The surface we want to cover has three characters side by side. One part is greasy, lined with phenylalanine, tryptophan, tyrosine and leucine. Next to it sits a cluster of histidines, and around the edges are charged residues, both acidic and basic. It belongs to a DinB family protein from Cohnella, and many proteins of this family are helical bundles with a metal site built from histidines. Our binder is a minibinder of 70 residues, mostly two helices.

The target sequence: MTDVISLRQQFEGWADYVRSLDSLPESDQLKAVAEGKWAVRDVIAHMWKWDIFFWEHAVRPLIEGTPLTYHSLDFNAFNENAKNECRPLFWSYLIEQTANTRDQIANAVRQFPESEYERTERDADGNPFSMKAYLEDFIHHDAHHRLQIESVLSGK

The starting binder: SFLLLKAFIFYLKDELEDYREELERVEKNSGNDEEGKEEIAFLRQQIEATEKELEETEEKLERRREEAKQ

Predicted structure:
Amino acid sequence: MTDVISLRQQFEGWADYVRSLDSLPESDQLKAVAEGKWAVRDVIAHMWKWDIFFWEHAVRPLIEGTPLTYHSLDFNAFNENAKNECRPLFWSYLIEQTANTRDQIANAVRQFPESEYERTERDADGNPFSMKAYLEDFIHHDAHHRLQIESVLSGK
Amino acid sequence: SFLLLKAFIFYLKDELEDYREELERVEKNSGNDEEGKEEIAFLRQQIEATEKELEETEEKLERRREEAKQ
Repeated sequence: MTDVISLRQQFEGWADYVRSLDSLPESDQLKAVAEGKWAVRDVIAHMWKWDIFFWEHAVRPLIEGTPLTYHSLDFNAFNENAKNECRPLFWSYLIEQTANTRDQIANAVRQFPESEYERTERDADGNPFSMKAYLEDFIHHDAHHRLQIESVLSGK
Repeated sequence: SFLLLKAFIFYLKDELEDYREELERVEKNSGNDEEGKEEIAFLRQQIEATEKELEETEEKLERRREEAKQ
């Protein structure tokens, strides 16, 4: 049996990790994860905007029992908008917003009945969506970007 | 979530291409010195890890696509 508590704890862990980055010097905040690619701050912005998107269009509807409202996106355009919208923000504000958004989603998820974690709804394109799949996929995505950031910060 | 997996696959493919381009550049410019050899080894390790993660994510997406047909 998959441990719902473990999934929620891992999902929440992203907020703690993001807060741990608040003290990064500006040079690290702006350091590209690879030559010509996103800076560390852009990765944080990317994660924040995807949290907001999934909250609005999938997670909140699932919790409230209303229809899911998302559909196919231009991923490059979405990610570029996230970067551009967050570029003028102070670092501590970006960190605080990113972490607080994840915490607010996690708090709402804690109120969702554990017996319904595998209940599957369909998005606008007919694809399955469940609380369990959402948490698993975000945990995987979080872990990827955390490793990416840590690699850059360690000089690797 | 199907959409997140698609977005992540898109990202991983872009990341993989970047590693491959960087490897090619280092092999041409620095392939014979010790720093270049170390960077080549690192990049090859990253390429292999990224290829594996991409394959695993694509398989997850396909499994979810099959479940949606039921």

Everything here is calculated: the structures are models, and the effects are estimated from the modelled interfaces, not measured at the bench.

In the starting model, the binder's first helix does most of the work. Its Leu3 sits among the target's Phe53, Tyr70, Leu73 and Phe75, and its Phe8 lies against the target's His140, His141 and His144. The second helix adds contacts around the target's His144 and Asp137. At each step we mutate the best design so far, which I'll call the parent.

We begin with F2L and E53Y together. In the parent, the binder's Phe2 touches the target's Asn127, while its Glu53 hydrogen-bonds to the target's His140 and His144. As a result of F2L and E53Y, affinity is predicted to hold, so the parent stays. Leu2 still reaches Asn127 and adds Pro128; Tyr53 gives up the hydrogen bonds but packs on His140, Ala143 and His144. Perhaps the aromatic contact makes up for the lost polar ones.

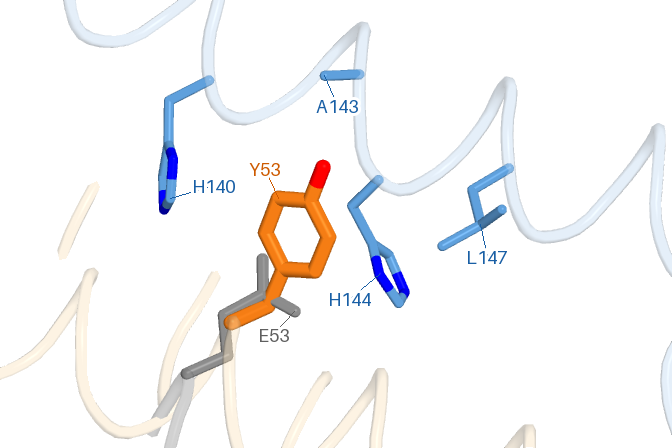
The binder mutation E53Y, old side chain in gray and new one in orange, near the target's His140, Ala143 and His144 in blue. These views use one predicted model apiece and draw its polar contacts as dashes; the text follows the consensus of the predictions, so the two can differ.

The next step is L4V. The binder's Leu4 lies against the target's Phe54, Asp137, Phe138 and His141. Following L4V, this binder is predicted to bind about as strongly as before, and the parent is unchanged. Val4 loses only His141 from that set. It is smaller but still greasy, which probably suits the two phenylalanines well enough.

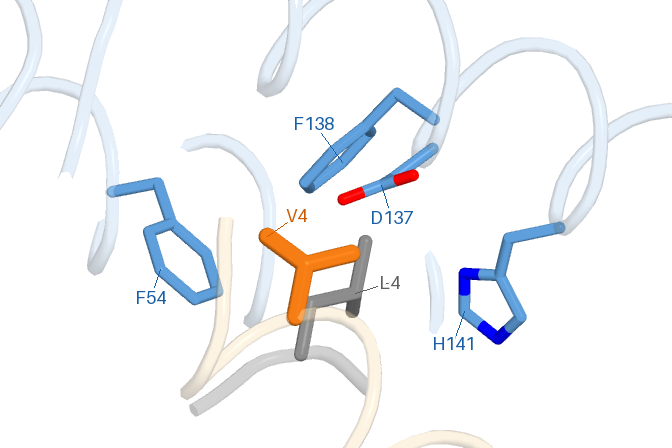
The binder mutation L4V beside the target's Phe54, Asp137, Phe138 and His141.

Now A7Y with F8L. The binder's Ala7 packs on the target's Trp50 and Phe75; its Phe8 covers His140, His141 and His144. The double variant is predicted to engage the target about as strongly as the parent does, so neither mutation is kept. Tyr7 adds His46 and a hydrogen bond to Asn79, while the smaller Leu8 lets go of His144. Gain and loss may simply offset.

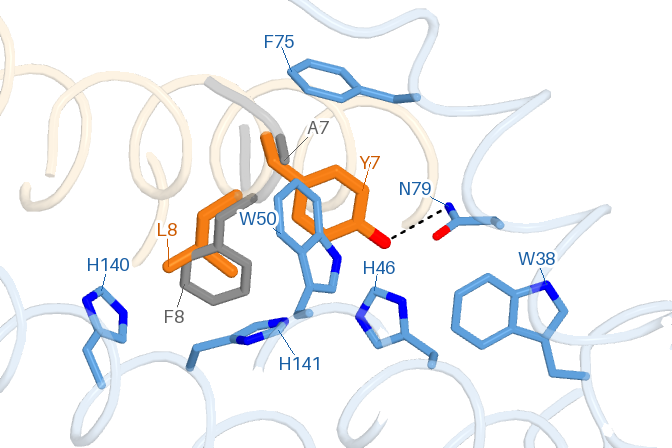
The binder mutations A7Y and F8L, with the target's His46, Trp50, Phe75, Asn79, His140 and His141.

Next come three mutations, S1M, F2V and R64Y. The binder's Ser1 touches the target's Phe54 and Phe129, and its backbone hydrogen-bonds to Asp137. Phe2 rests on Asn127. Arg64 packs on Ala133 and forms salt bridges with Glu136 and Asp137. Together, S1M, F2V and R64Y leave the binder's predicted hold on the target tighter, and all three enter the parent. Met1 keeps the old contacts and adds Tyr70 and Tyr134. Val2 stays on Asn127. Tyr64 trades the salt bridges for a hydrogen bond to Asp137 and packing on Pro128, Ala133 and Asp137. More greasy contact at position 1 is a plausible contributor, but the three can't be separated here.

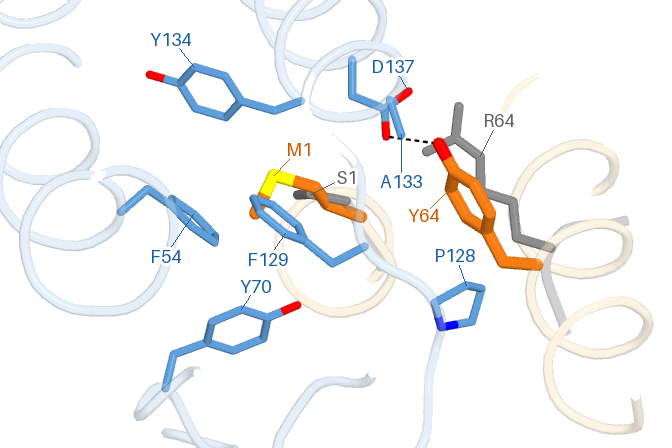
The binder mutations S1M and R64Y, near the target's Phe54, Tyr70, Phe129, Ala133, Tyr134 and Asp137.

From this new parent we try M1Q and L5A. We have just seen what Met1 touches; Leu5 packs on the target's Asp137. The pair is worth a look, because it is predicted to impair binding, and the parent stays. Gln1 finds hydrogen bonds to Tyr70 and Ser130 but loses Phe54 and Tyr134, and Ala5 has no steady contact. Losing greasy surface at both positions likely costs more than the new polar contacts return.

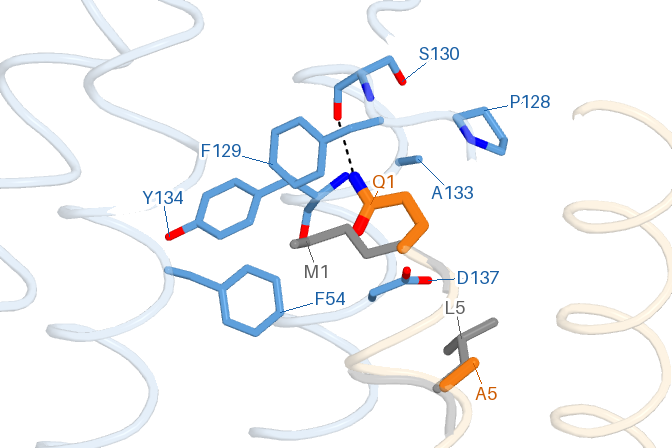
The binder mutations M1Q and L5A, around the target's Phe54, Phe129, Ser130, Ala133, Tyr134 and Asp137.

L3Q and L4N come next. The binder's Leu3 now packs on the target's Phe53, Phe54, Tyr70, Leu73 and Phe75, with Leu4 alongside on Phe54, Asp137 and Phe138. Versus the parent, the double variant is predicted to be much the weaker binder, and it is dropped. Gln3 holds on to Tyr70 alone, and Asn4 to Phe54 and Phe138. Polar side chains are probably a poor match for such a greasy patch, though the two mutations share the blame.

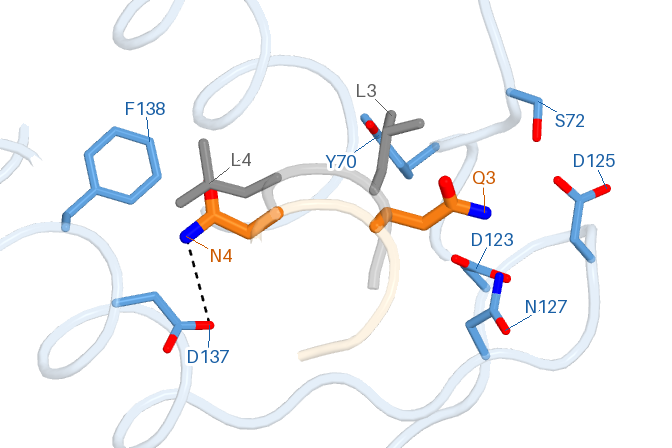
The binder mutations L3Q and L4N, shown with the target's Tyr70, Ser72, Asp137 and Phe138.

We stay at position 3 for L3Y, paired with A68P. Leu3 sits in the same greasy patch, and the backbone of the binder's Ala68 hydrogen-bonds to the target's Arg122. As a result of L3Y and A68P, affinity is predicted to decrease; the parent stands. Tyr3 keeps most of the patch, loses packing on Leu73, and hydrogen-bonds to the backbone of His71 and Leu73. Pro68 keeps its bond to Arg122. So the contacts look rich, and they don't explain the loss.

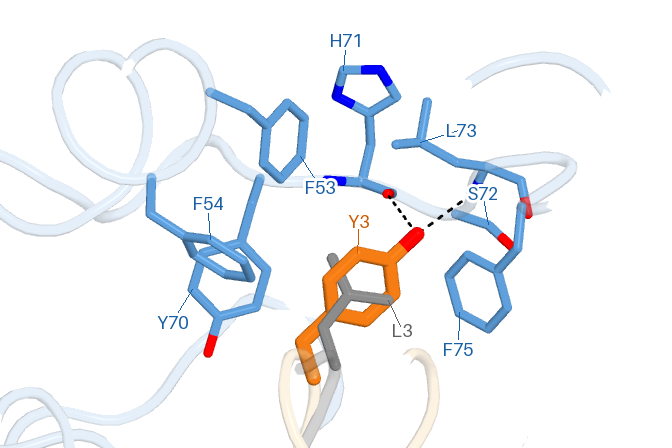
The binder mutation L3Y, with the target's Phe53, Phe54, Tyr70, His71, Leu73 and Phe75.

This step is a single mutation, F8M. The binder's Phe8 packs on the target's His140, His141 and His144. Following F8M, the binder is predicted to hold the target about as strongly as before, and Phe8 remains in the parent. Met8 keeps His140 and His141 but not His144. A long, greasy side chain seems an adequate stand-in for the ring here.

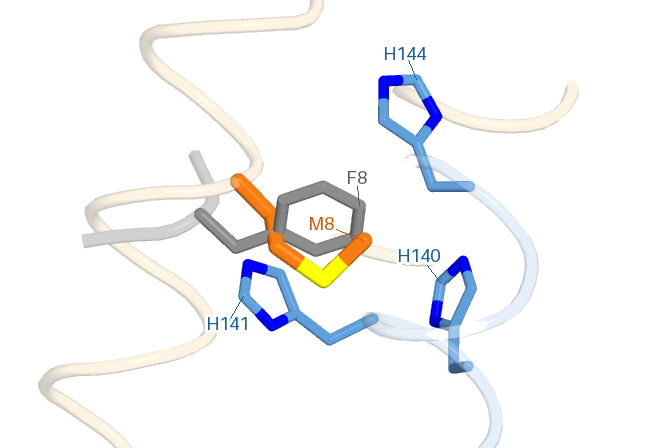
The binder mutation F8M against the target's His140, His141 and His144.

Y64F removes just one hydroxyl group. The parent's Tyr64 packs on the target's Pro128, Ala133 and Asp137 and hydrogen-bonds to Asp137. The Y64F variant is predicted to engage the target less strongly than the parent does, so Tyr64 stays. Phe64 still packs on Pro128 and Ala133, but both contacts with Asp137 are gone. With nothing else mutated, the lost hydrogen bond is the likely reason.

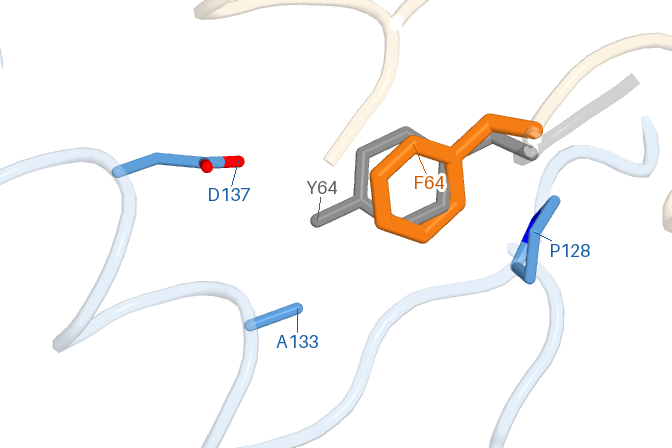
The binder mutation Y64F beside the target's Pro128, Ala133 and Asp137.

Now D14E, which lengthens an acid and keeps its charge. The binder's Asp14 makes a salt bridge with the target's Lys37. D14E leaves the binder's hold on the target, as modelled, tighter than the parent's, and it is carried forward. Oddly, Glu14 shows no steady contact at all. Nearby, the binder's Glu15 and Tyr19 now touch Ala34, and Asp18 touches Gly36. Those are small changes, and the contacts don't really account for the gain.

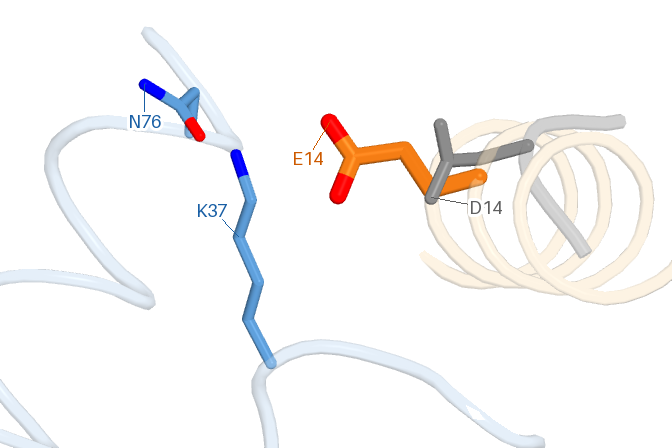
The binder mutation D14E, with the target's Lys37 and Asn76.

Three mutations again: L4M, A7D and E67L. The binder's Leu4 packs on the target's Phe54, Asp137 and Phe138, and Ala7 on Trp50 and Phe75. Glu67 packs on Pro128, with a backbone hydrogen bond to Arg122. This trio is worth a look, because it is predicted to impair binding badly, and the parent stays. Met4 even adds His141, and Leu67 keeps its contacts. Asp7 gains a hydrogen bond to Asn79 but loses Trp50. A charge placed against aromatic rings is the natural suspect, though not an isolated one.

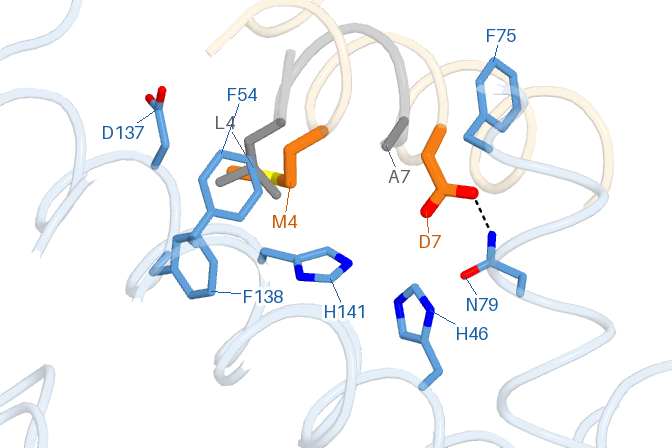
The binder mutations L4M and A7D, near the target's Phe54, Phe75, Asn79, Asp137, Phe138 and His141.

Next, L12F, E22K and F42W. The binder's Leu12 makes only slight contact with the target's His144. Glu22 packs on Glu35, with two negative charges close together, and Phe42 packs on Lys156. Versus the parent, the triple variant is predicted to be far the weaker binder, and it is rejected. Phe12 now packs on His144, Lys22 makes no steady contact, and Trp42 stays on Lys156. Relieving the charge clash doesn't rescue the design, and the contacts don't say which mutation hurts.

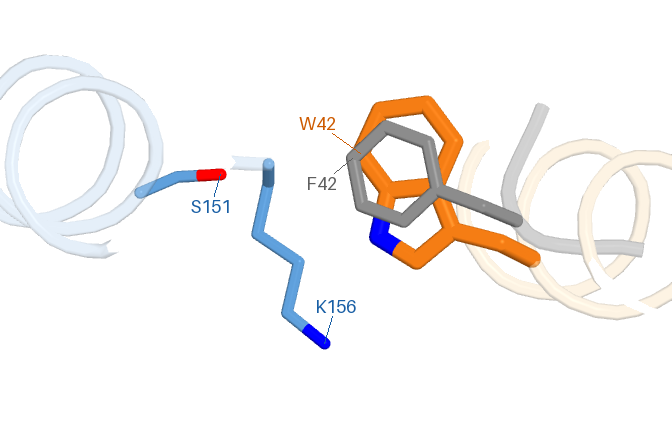
The binder mutation F42W, with the target's Ser151 and Lys156.

We return to the greasy patch with L3F, alongside F8M. Leu3 and Phe8 have the contacts we know, the aromatic patch and the three histidines. As a result of L3F and F8M, affinity is predicted to decrease, and the parent holds its place. Phe3 gains Trp50 and Ser72, and Met8 keeps all three histidines. But the binder's Leu4 loses Phe54, and its Lys6 loses Phe75. Since F8M alone made little difference earlier, in a slightly different parent, suspicion falls on Phe3, whose bulk may crowd its neighbours.

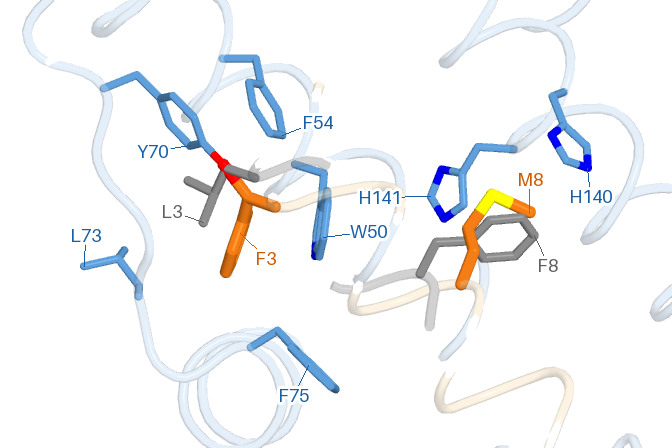
The binder mutations L3F and F8M, with the target's Trp50, Phe54, Tyr70, Phe75, His140 and His141.

L4F comes alone. Leu4 touches the target's Phe54, Asp137 and Phe138. Following L4F, this binder is predicted to bind about as strongly as before, so Leu4 stays for now. Phe4 adds Trp50 and His141, yet the binder's Leu3 lets go of Phe54, and two contacts with the loop at Ala34 and Gly36 vanish. The larger ring's gains are perhaps paid for elsewhere.

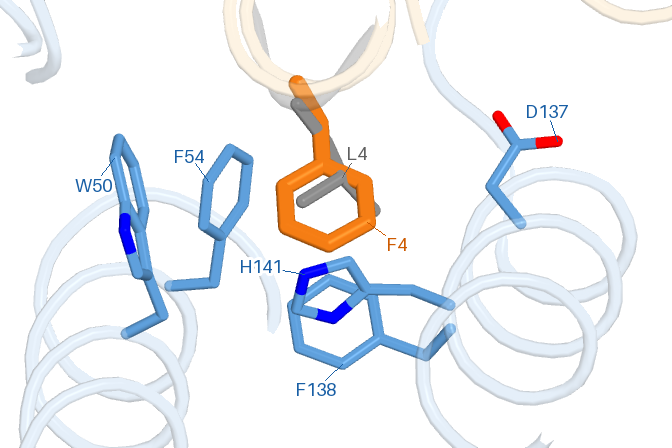
The binder mutation L4F among the target's Trp50, Phe54, Asp137, Phe138 and His141.

E53D shortens a side chain and keeps its charge. The binder's Glu53 hydrogen-bonds to the target's His140 and His144 and packs on His144. The E53D variant is predicted to engage the target less strongly than the parent does, and Glu53 stays. Asp53 keeps both hydrogen bonds but loses the packing. The shorter side chain probably covers the histidine less well.

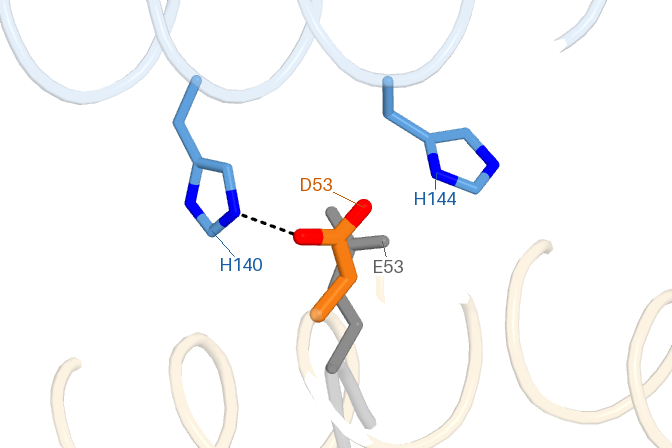
The binder mutation E53D next to the target's His140 and His144.

Now E15N, D18L and Y64W. The binder's Glu15 packs on the target's Ala34 and hydrogen-bonds to His144 and Gln148; Asp18 touches Gly36; Tyr64 has its hydrogen bond to Asp137. The three mutations leave the binder's predicted hold looser than the parent's, and none is kept. Asn15 keeps only Ala34, Leu18 makes faint contact with the loop, and Trp64 loses Asp137. Lost polar contacts at 15 and 64 may both contribute.

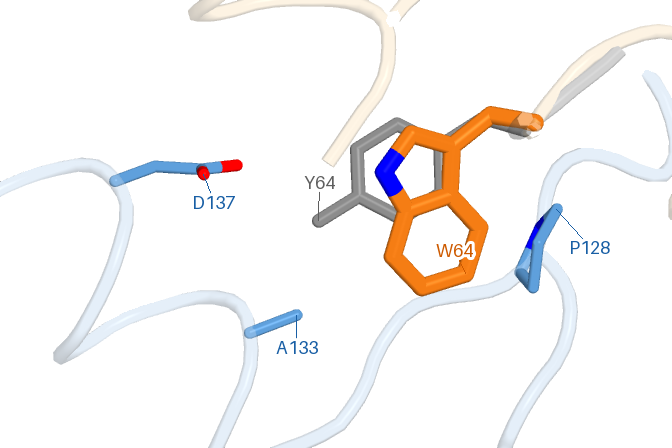
The binder mutation Y64W, with the target's Pro128, Ala133 and Asp137.

M1Y, L4H and E67W go in together. The parent's Met1 packs on the target's Phe54, Phe129 and Tyr134, Leu4 on Phe54, Asp137 and Phe138, and Glu67 on Pro128. The combination is worth a look, because it is predicted to impair binding severely, and the parent stays. The model can't settle on a reliable placement for the binder, so there are no new contacts to interpret and no single culprit to name.

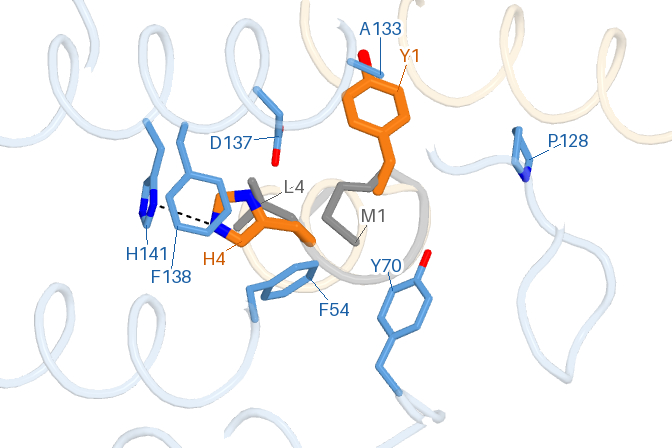
The binder mutations M1Y and L4H, near the target's Phe54, Tyr70, Ala133, Asp137 and Phe138.

Position 3 again, with L3M, plus E53D. Leu3 fills the greasy patch, and Glu53 holds the two histidines. Versus the parent, this variant is probably the weaker binder, by prediction, and it is set aside. Met3 loses Phe53 and Leu73 and picks up Ser72; Asp53 again loses its packing on His144. E53D was already unfavorable alone, so L3M can't be judged separately.

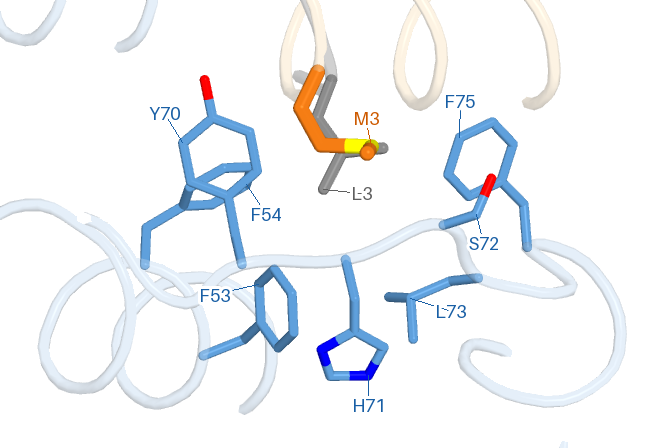
The binder mutation L3M, with the target's Phe53, Phe54, Tyr70, Ser72, Leu73 and Phe75.

L4F returns, this time with Y11E. Leu4 has its usual contacts, and the binder's Tyr11 packs on the target's Trp38, His145 and Gln148, with a hydrogen bond to Gln148. As a result of L4F and Y11E, affinity is predicted to increase, and both join the parent. Phe4 again reaches Trp50 and His141. Glu11 hydrogen-bonds to His46, His141 and His145. L4F alone was about level in this same parent, so Y11E appears to make the difference, at least beside Phe4. An acidic side chain plausibly suits a histidine cluster.

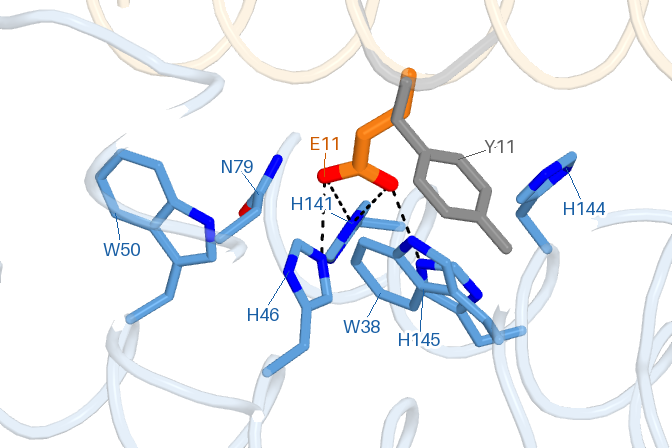
The binder mutation Y11E, facing the target's Trp38, His46, His141, His144 and His145.

That parent is the best design overall. It carries S1M, F2V, L4F, Y11E, D14E and R64Y, and is predicted to bind far more strongly than the start, with a confidently modelled interface.

The final binder: MVLFLKAFIFELKEELEDYREELERVEKNSGNDEEGKEEIAFLRQQIEATEKELEETEEKLERYREEAKQ

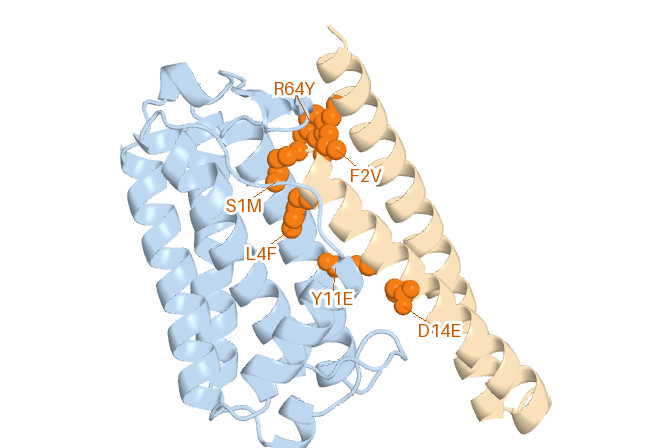
The whole final complex, target in pale blue and binder in pale orange, with the side chains that differ from the start as orange spheres.

So what do the predictions favor against this target? First, a greasy first helix. Leucine at 3 is the safest choice for the patch around Phe54, Tyr70 and Phe75: every replacement came out weaker, though always with a partner mutation. Position 4 accepts leucine, valine or phenylalanine, while the variants with asparagine or histidine there fared badly in company. Position 1 seems to favor methionine, and position 8 tolerates phenylalanine or methionine. At 7, keep something uncharged; aspartate is suspect.

Second, well-placed acids for the histidines. Glu11 looks valuable beside Phe4, and Glu53 is better than the shorter aspartate, although tyrosine at 53 was tolerated alongside F2L. Glu15 is worth keeping, on weaker evidence.

Third, a tyrosine at 64, whose hydroxyl appears to matter for Asp137. Glutamate at 14 is favored too, for reasons the contacts don't reveal.

What to avoid, then, is polarity in the greasy patch, extra bulk at position 3, and giving up the polar contacts to the histidines and Asp137.